Engineer: What is the target, and where does the binder sit?

Analyst: It is a Pseudomonadota protein containing the LigA subunit domain of the extradiol ring-cleavage dioxygenase LigAB; the sequence may cover just one domain. The site is mostly helical and largely nonpolar. All structures and binding effects here come from computation, not experiment.

Engineer: The target sequence is: MSINTIERVLWDIHHDPHLADLFRQTPDVLLERYGLEPAEKDLVKTLDVLAIANRGASQMLLFNAWLAIKGPGGIPEYLGQMAGA

The starting minibinder, 82 residues long, is: MDEFEKQLLRLQDLFFSKKMREPRRTFRKFVNAVKRRKHGEISKEEAEEELEDILKEMKKHLPEDEAEHFKFFAKKILKIVD

How do they meet?

Analyst: Mainly through binder helices 1 and 4, which lie against target residues including M60, F63 and L79. Each trial makes one substitution in the binder and is compared with the baseline, the best design so far.

Engineer: Could H39N weaken the interaction?

Analyst: Unlikely; predicted binding stays similar, so the baseline stands. Neither histidine nor asparagine at this helix 2 position keeps steady contact with the target.

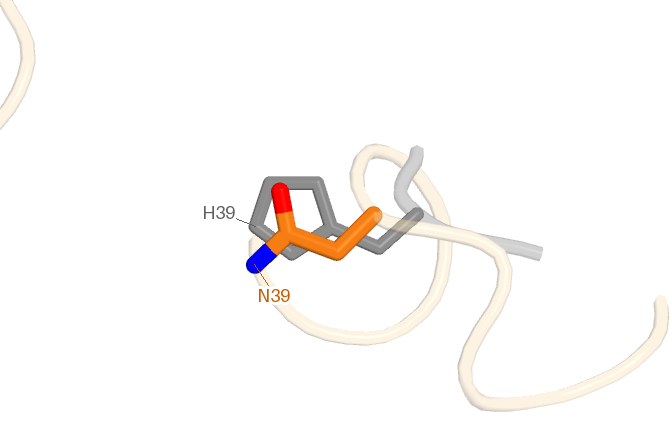
H39N, with no target residue close enough to draw; close-ups show old side chains in gray, new ones in orange and target residues in blue. Throughout, dashed lines are the polar contacts of just the one model drawn; the text goes by what most predictions agree on, which may be fewer bonds.

Engineer: Does the F73Y variant retain less affinity than the baseline?

Analyst: Yes, far less is predicted. F73, in helix 4, rests against target F63 and makes a backbone hydrogen bond to target N64. The variant cannot be placed reliably, perhaps because tyrosine's hydroxyl is costly to bury there.

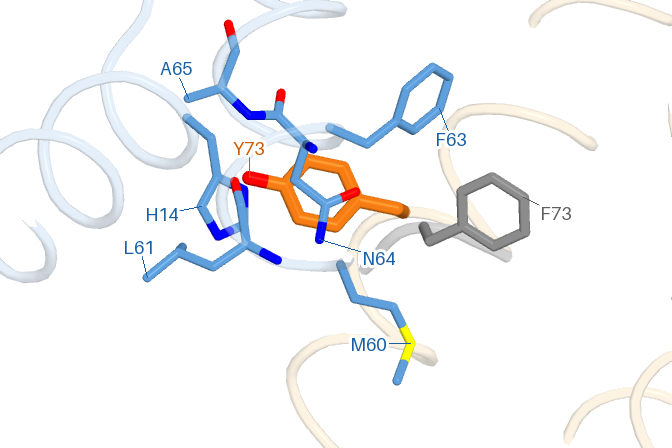
F73Y overlaid on the earlier pose, near target M60, F63 and N64.

Engineer: For F70L, which way does binding move, if at all?

Analyst: Sharply downward in the prediction. F70, also in helix 4, leans on target M60, and leucine leaves no dependable binding arrangement. Methionine pairs well with aromatic rings, so greasiness alone may not suffice.

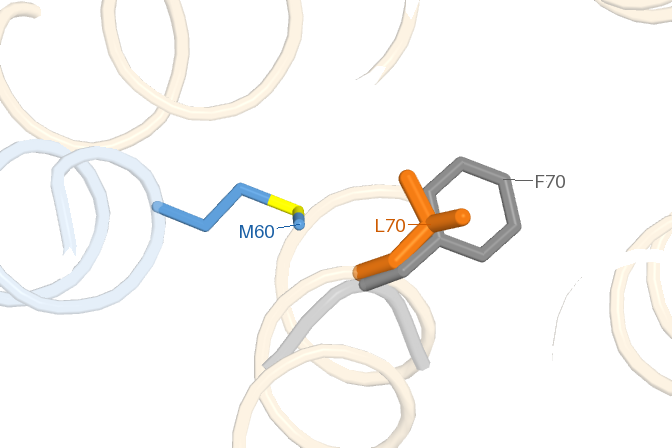
F70L overlaid on the earlier pose, beside target M60.

Engineer: What would you expect R10L to do to binding strength?

Analyst: Probably weaken it greatly. R10, in helix 1, lies against target L79. The binder shifts in the variant, and leucine instead meets target W11, H14, M60 and L61. Touching more residues need not mean a better fit.

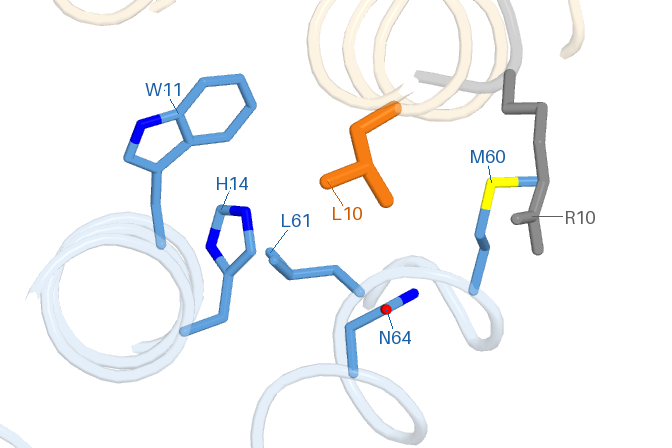
R10L with the old binder overlaid on the new pose, near target W11, H14, M60 and L61.

Engineer: Is H69T a stronger or weaker binder than the baseline?

Analyst: Much weaker, by prediction. H69, in helix 4, contacts target M60 and L61, with a backbone hydrogen bond to target N64. The variant's placement is uncertain; threonine is short and branches next to the backbone, which may suit neither these neighbors nor the helix.

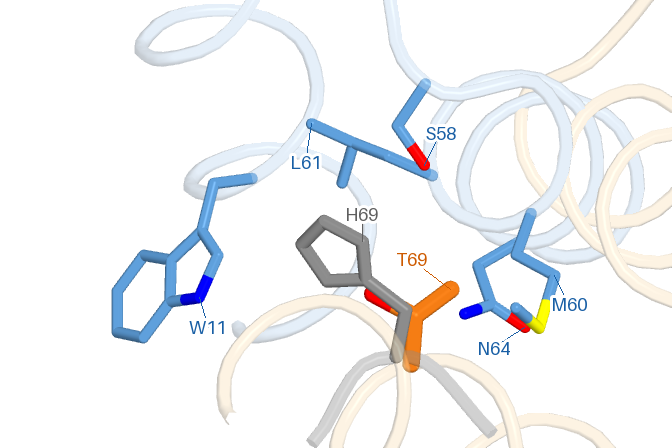
H69T overlaid on the earlier pose, near target M60, L61 and N64.

Engineer: Could F73S weaken the interaction?

Analyst: Yes, it likely weakens it severely. No trustworthy pose emerges. Serine removes the ring that meets target F63 and, like tyrosine, brings a hydroxyl to an apparently nonpolar spot.

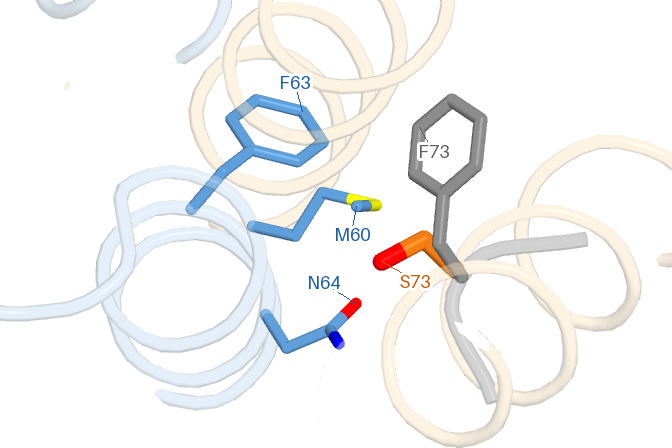
F73S overlaid on the earlier pose, near target M60, F63 and N64.

Engineer: Does D65S retain less affinity than the baseline?

Analyst: No, it is predicted to hold more, and it becomes the baseline. Neither residue at this helix 4 position steadily touches the target, so contacts don't explain the gain. Removing a negative charge might help indirectly.

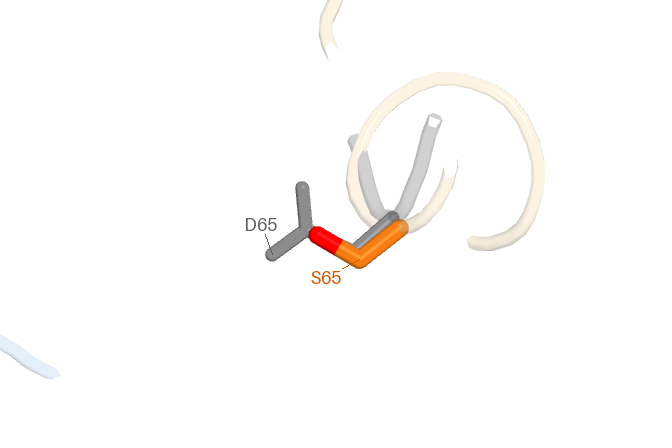
D65S, with no target residue close enough to draw.

Engineer: In which direction does R10I take binding?

Analyst: Steeply downward, as modelled. In this baseline, R10 both rests on target L79 and hydrogen-bonds to its backbone. The isoleucine variant has no reliable pose. Like leucine, isoleucine lacks arginine's reach and polar tip, which may be what this position needs.

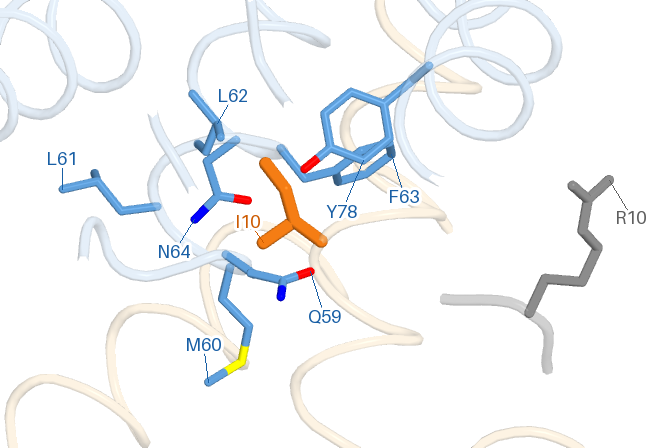
R10I overlaid on the earlier pose, near target Q59, M60, F63 and Y78.

Engineer: What do you expect from L11Y?

Analyst: Probably much weaker binding. L11, in helix 1, nestles among target F63, Y78 and L79. Tyrosine keeps F63 and L79 but loses Y78, while binder L14 also loses target Y78 and binder F15 loses target F63. The bulkier ring seems to push its neighbors out of place.

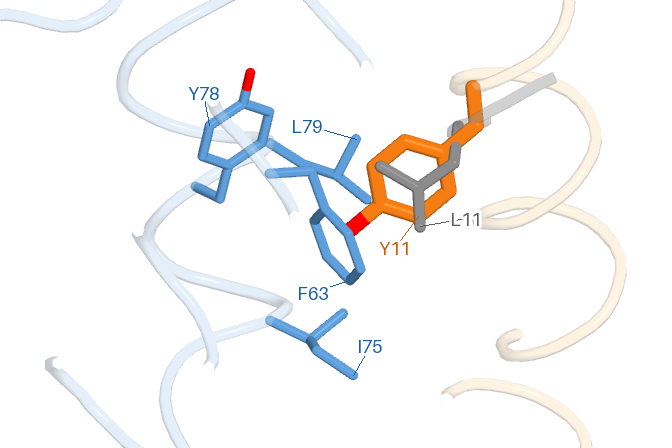
L11Y among target F63, I75, Y78 and L79.

Engineer: Is H69N stronger or weaker than the baseline?

Analyst: Stronger in the prediction, so it joins D65S in the baseline. Asparagine gives up histidine's contact with target M60, keeps target L61 and the backbone bond to target N64, and adds a hydrogen bond to target S58. Elsewhere, binder L14 loses target Y78, and binder F73 its bond to target N64. The new bond plausibly outweighs these losses, with the amide reaching where threonine may not.

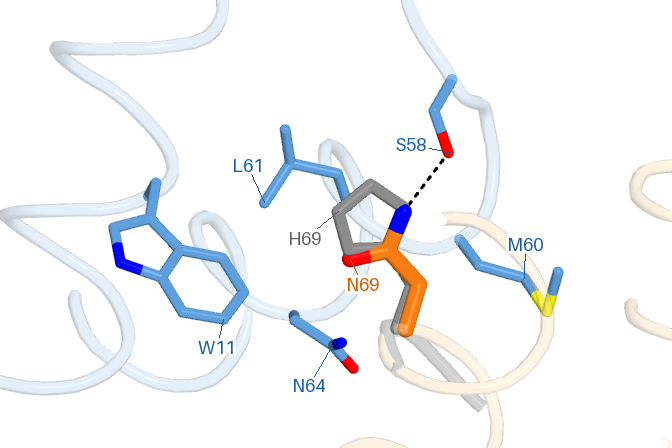
H69N near target S58, M60, L61 and N64.

Engineer: Could F73R weaken the interaction?

Analyst: Yes, likely by a wide margin. Arginine replaces the ring against target F63 with a flexible, charged chain, and the placement becomes unreliable. Together with tyrosine and serine, this suggests the position wants a wholly nonpolar side chain.

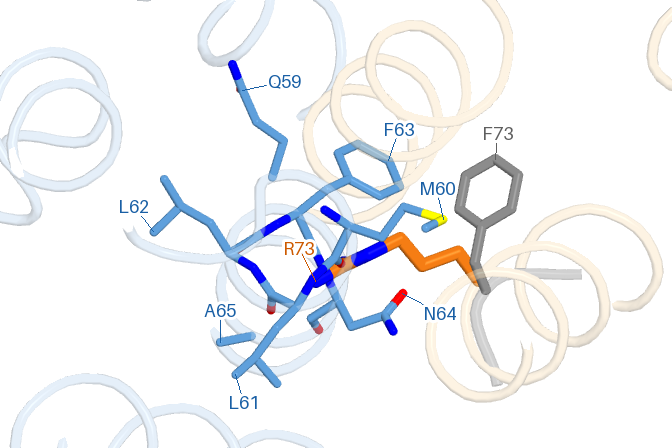
F73R overlaid on the earlier pose, near target M60, F63 and N64.

Engineer: Does F72G retain less affinity than the baseline?

Analyst: Yes, its computed affinity is far lower. F72, in helix 4, meets the rings of target W11 and H14. Glycine makes no lasting contact, and binder R10 loses its bond to target L79. Glycine may also loosen the helix.

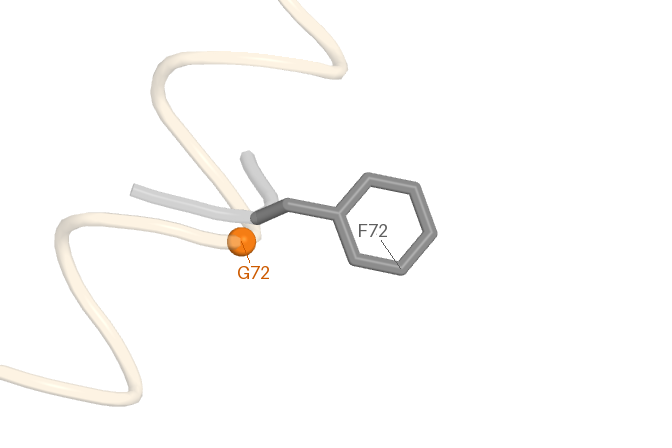
F72G with the old binder overlaid on the new pose and no target residue close enough to draw.

Engineer: Which way does binding go with A33V?

Analyst: No real change is predicted, and the baseline stays. Neither alanine nor valine here in helix 2 engages the target, and the extra bulk appears tolerated.

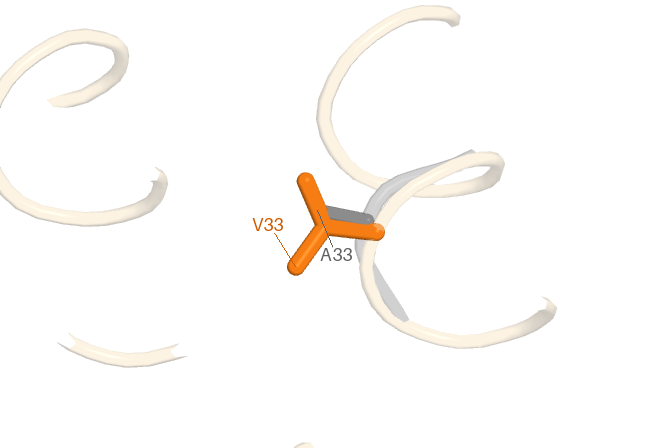
A33V, with no target residue close enough to draw.

Engineer: What would you expect K59F to do?

Analyst: Probably weaken binding heavily. K59, in helix 3, has no steady target contact, yet the variant cannot be positioned with confidence. Contacts offer no explanation; a greasy ring replacing a charge might disturb the binder's fold.

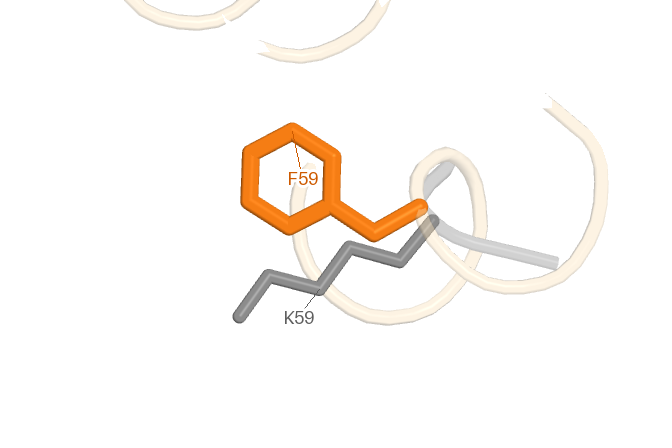
K59F overlaid on the earlier pose, with no target residue close enough to draw.

Engineer: Is L55V stronger or weaker than the baseline?

Analyst: Far weaker, as predicted binding goes. L55 is also in helix 3 and off the interface, so contacts again don't explain why the pose turns uncertain. Valine is smaller and less suited to helices, which could unsettle the scaffold.

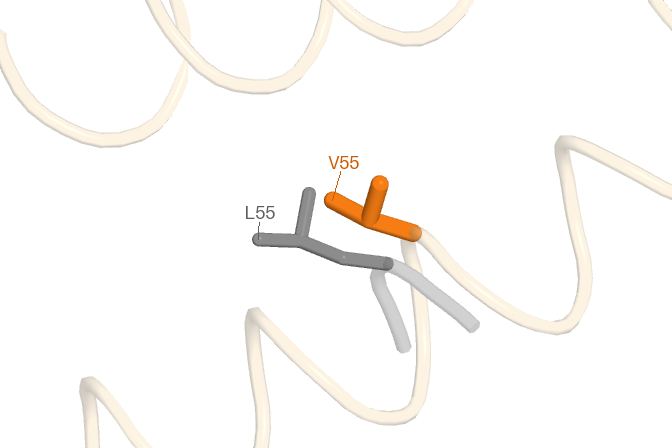
L55V overlaid on the earlier pose, with no target residue close enough to draw.

Engineer: Could L14M weaken the interaction?

Analyst: Yes, it likely weakens it substantially. L14, in helix 1, touches target M82 and makes a backbone hydrogen bond to target Q59. Methionine keeps M82 and gains target L79 but loses that bond. In helix 4, N69 gains target M60, while K76 loses target N64 and I80 loses target L67. The longer chain may nudge the whole interface.

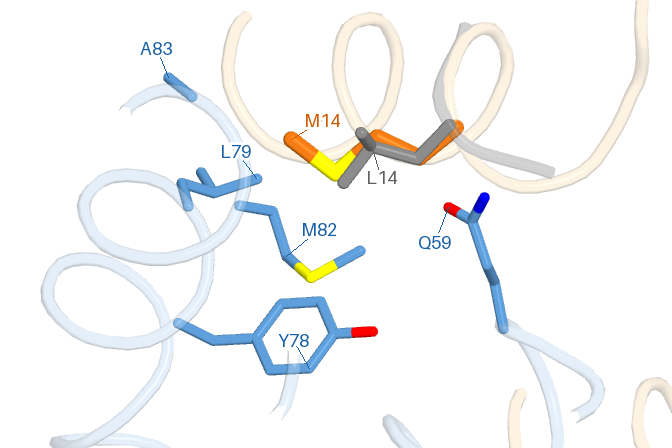
L14M near target Q59, L79 and M82.

Engineer: Does F15L retain less affinity than the baseline?

Analyst: Yes, much less is expected. F15, in helix 1, spans target Q59, M60 and F63. With leucine there is no convincing pose, perhaps because it cannot cover the same surface as the flat ring.

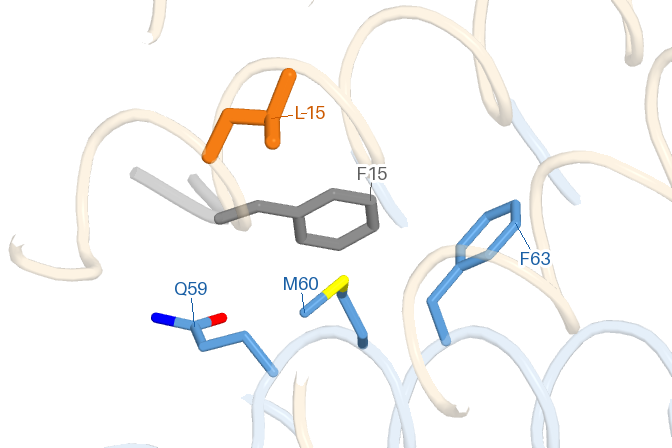
F15L overlaid on the earlier pose, near target Q59, M60 and F63.

Engineer: In which direction does I77Y move binding?

Analyst: Strongly downward in the model. I77, in helix 4, only grazes target F63, and tyrosine makes fuller contact. But binder L14 loses its bond to target Q59, binder F72 loses target W11, and binder K76 loses target N64. The ring may act as a wedge.

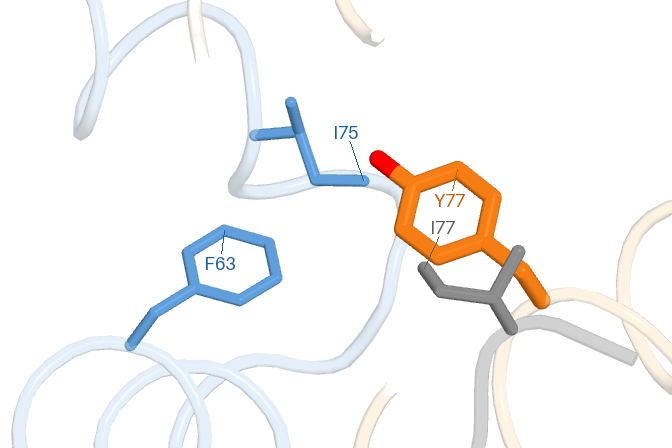
I77Y near target F63 and I75.

Engineer: Which design comes out best?

Analyst: The one carrying D65S and H69N. It has a confidently modelled interface and is predicted to bind far better than the start.

Its sequence is: MDEFEKQLLRLQDLFFSKKMREPRRTFRKFVNAVKRRKHGEISKEEAEEELEDILKEMKKHLPESEAENFKFFAKKILKIVD

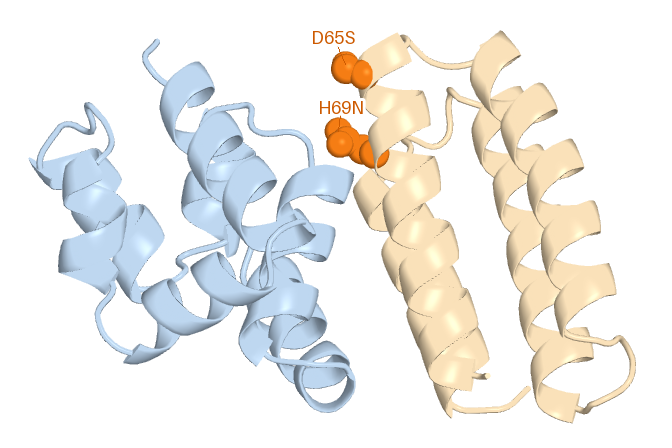
The final complex, with the target pale blue, the binder pale orange and the side chains changed from the start as orange spheres.

Engineer: So what does this target want from a binder?

Analyst: The predictions favor a closely fitted nonpolar center: binder phenylalanines at 15, 70 and 73 over target M60 and F63, and another at 72 against target W11 and H14. In helix 1, they favor leucine at 11, among target F63, Y78 and L79, and at 14, beside target M82.

Around that center, they favor arginine at binder position 10, bonding to the target L79 backbone, and asparagine at 69, bonding to target S58. Serine is preferred to aspartate at 65, for unclear reasons. Binder Q7, F16, E66, K76 and I80 also make contact but go untested.

They disfavor polar groups at binder position 73, smaller replacements for those phenylalanines, tyrosine at 11 or 77, aliphatic residues at 10 and threonine at 69. Helix 3 also calls for caution: it makes no steady contact at 55 or 59, yet both substitutions there sharply lower predicted binding.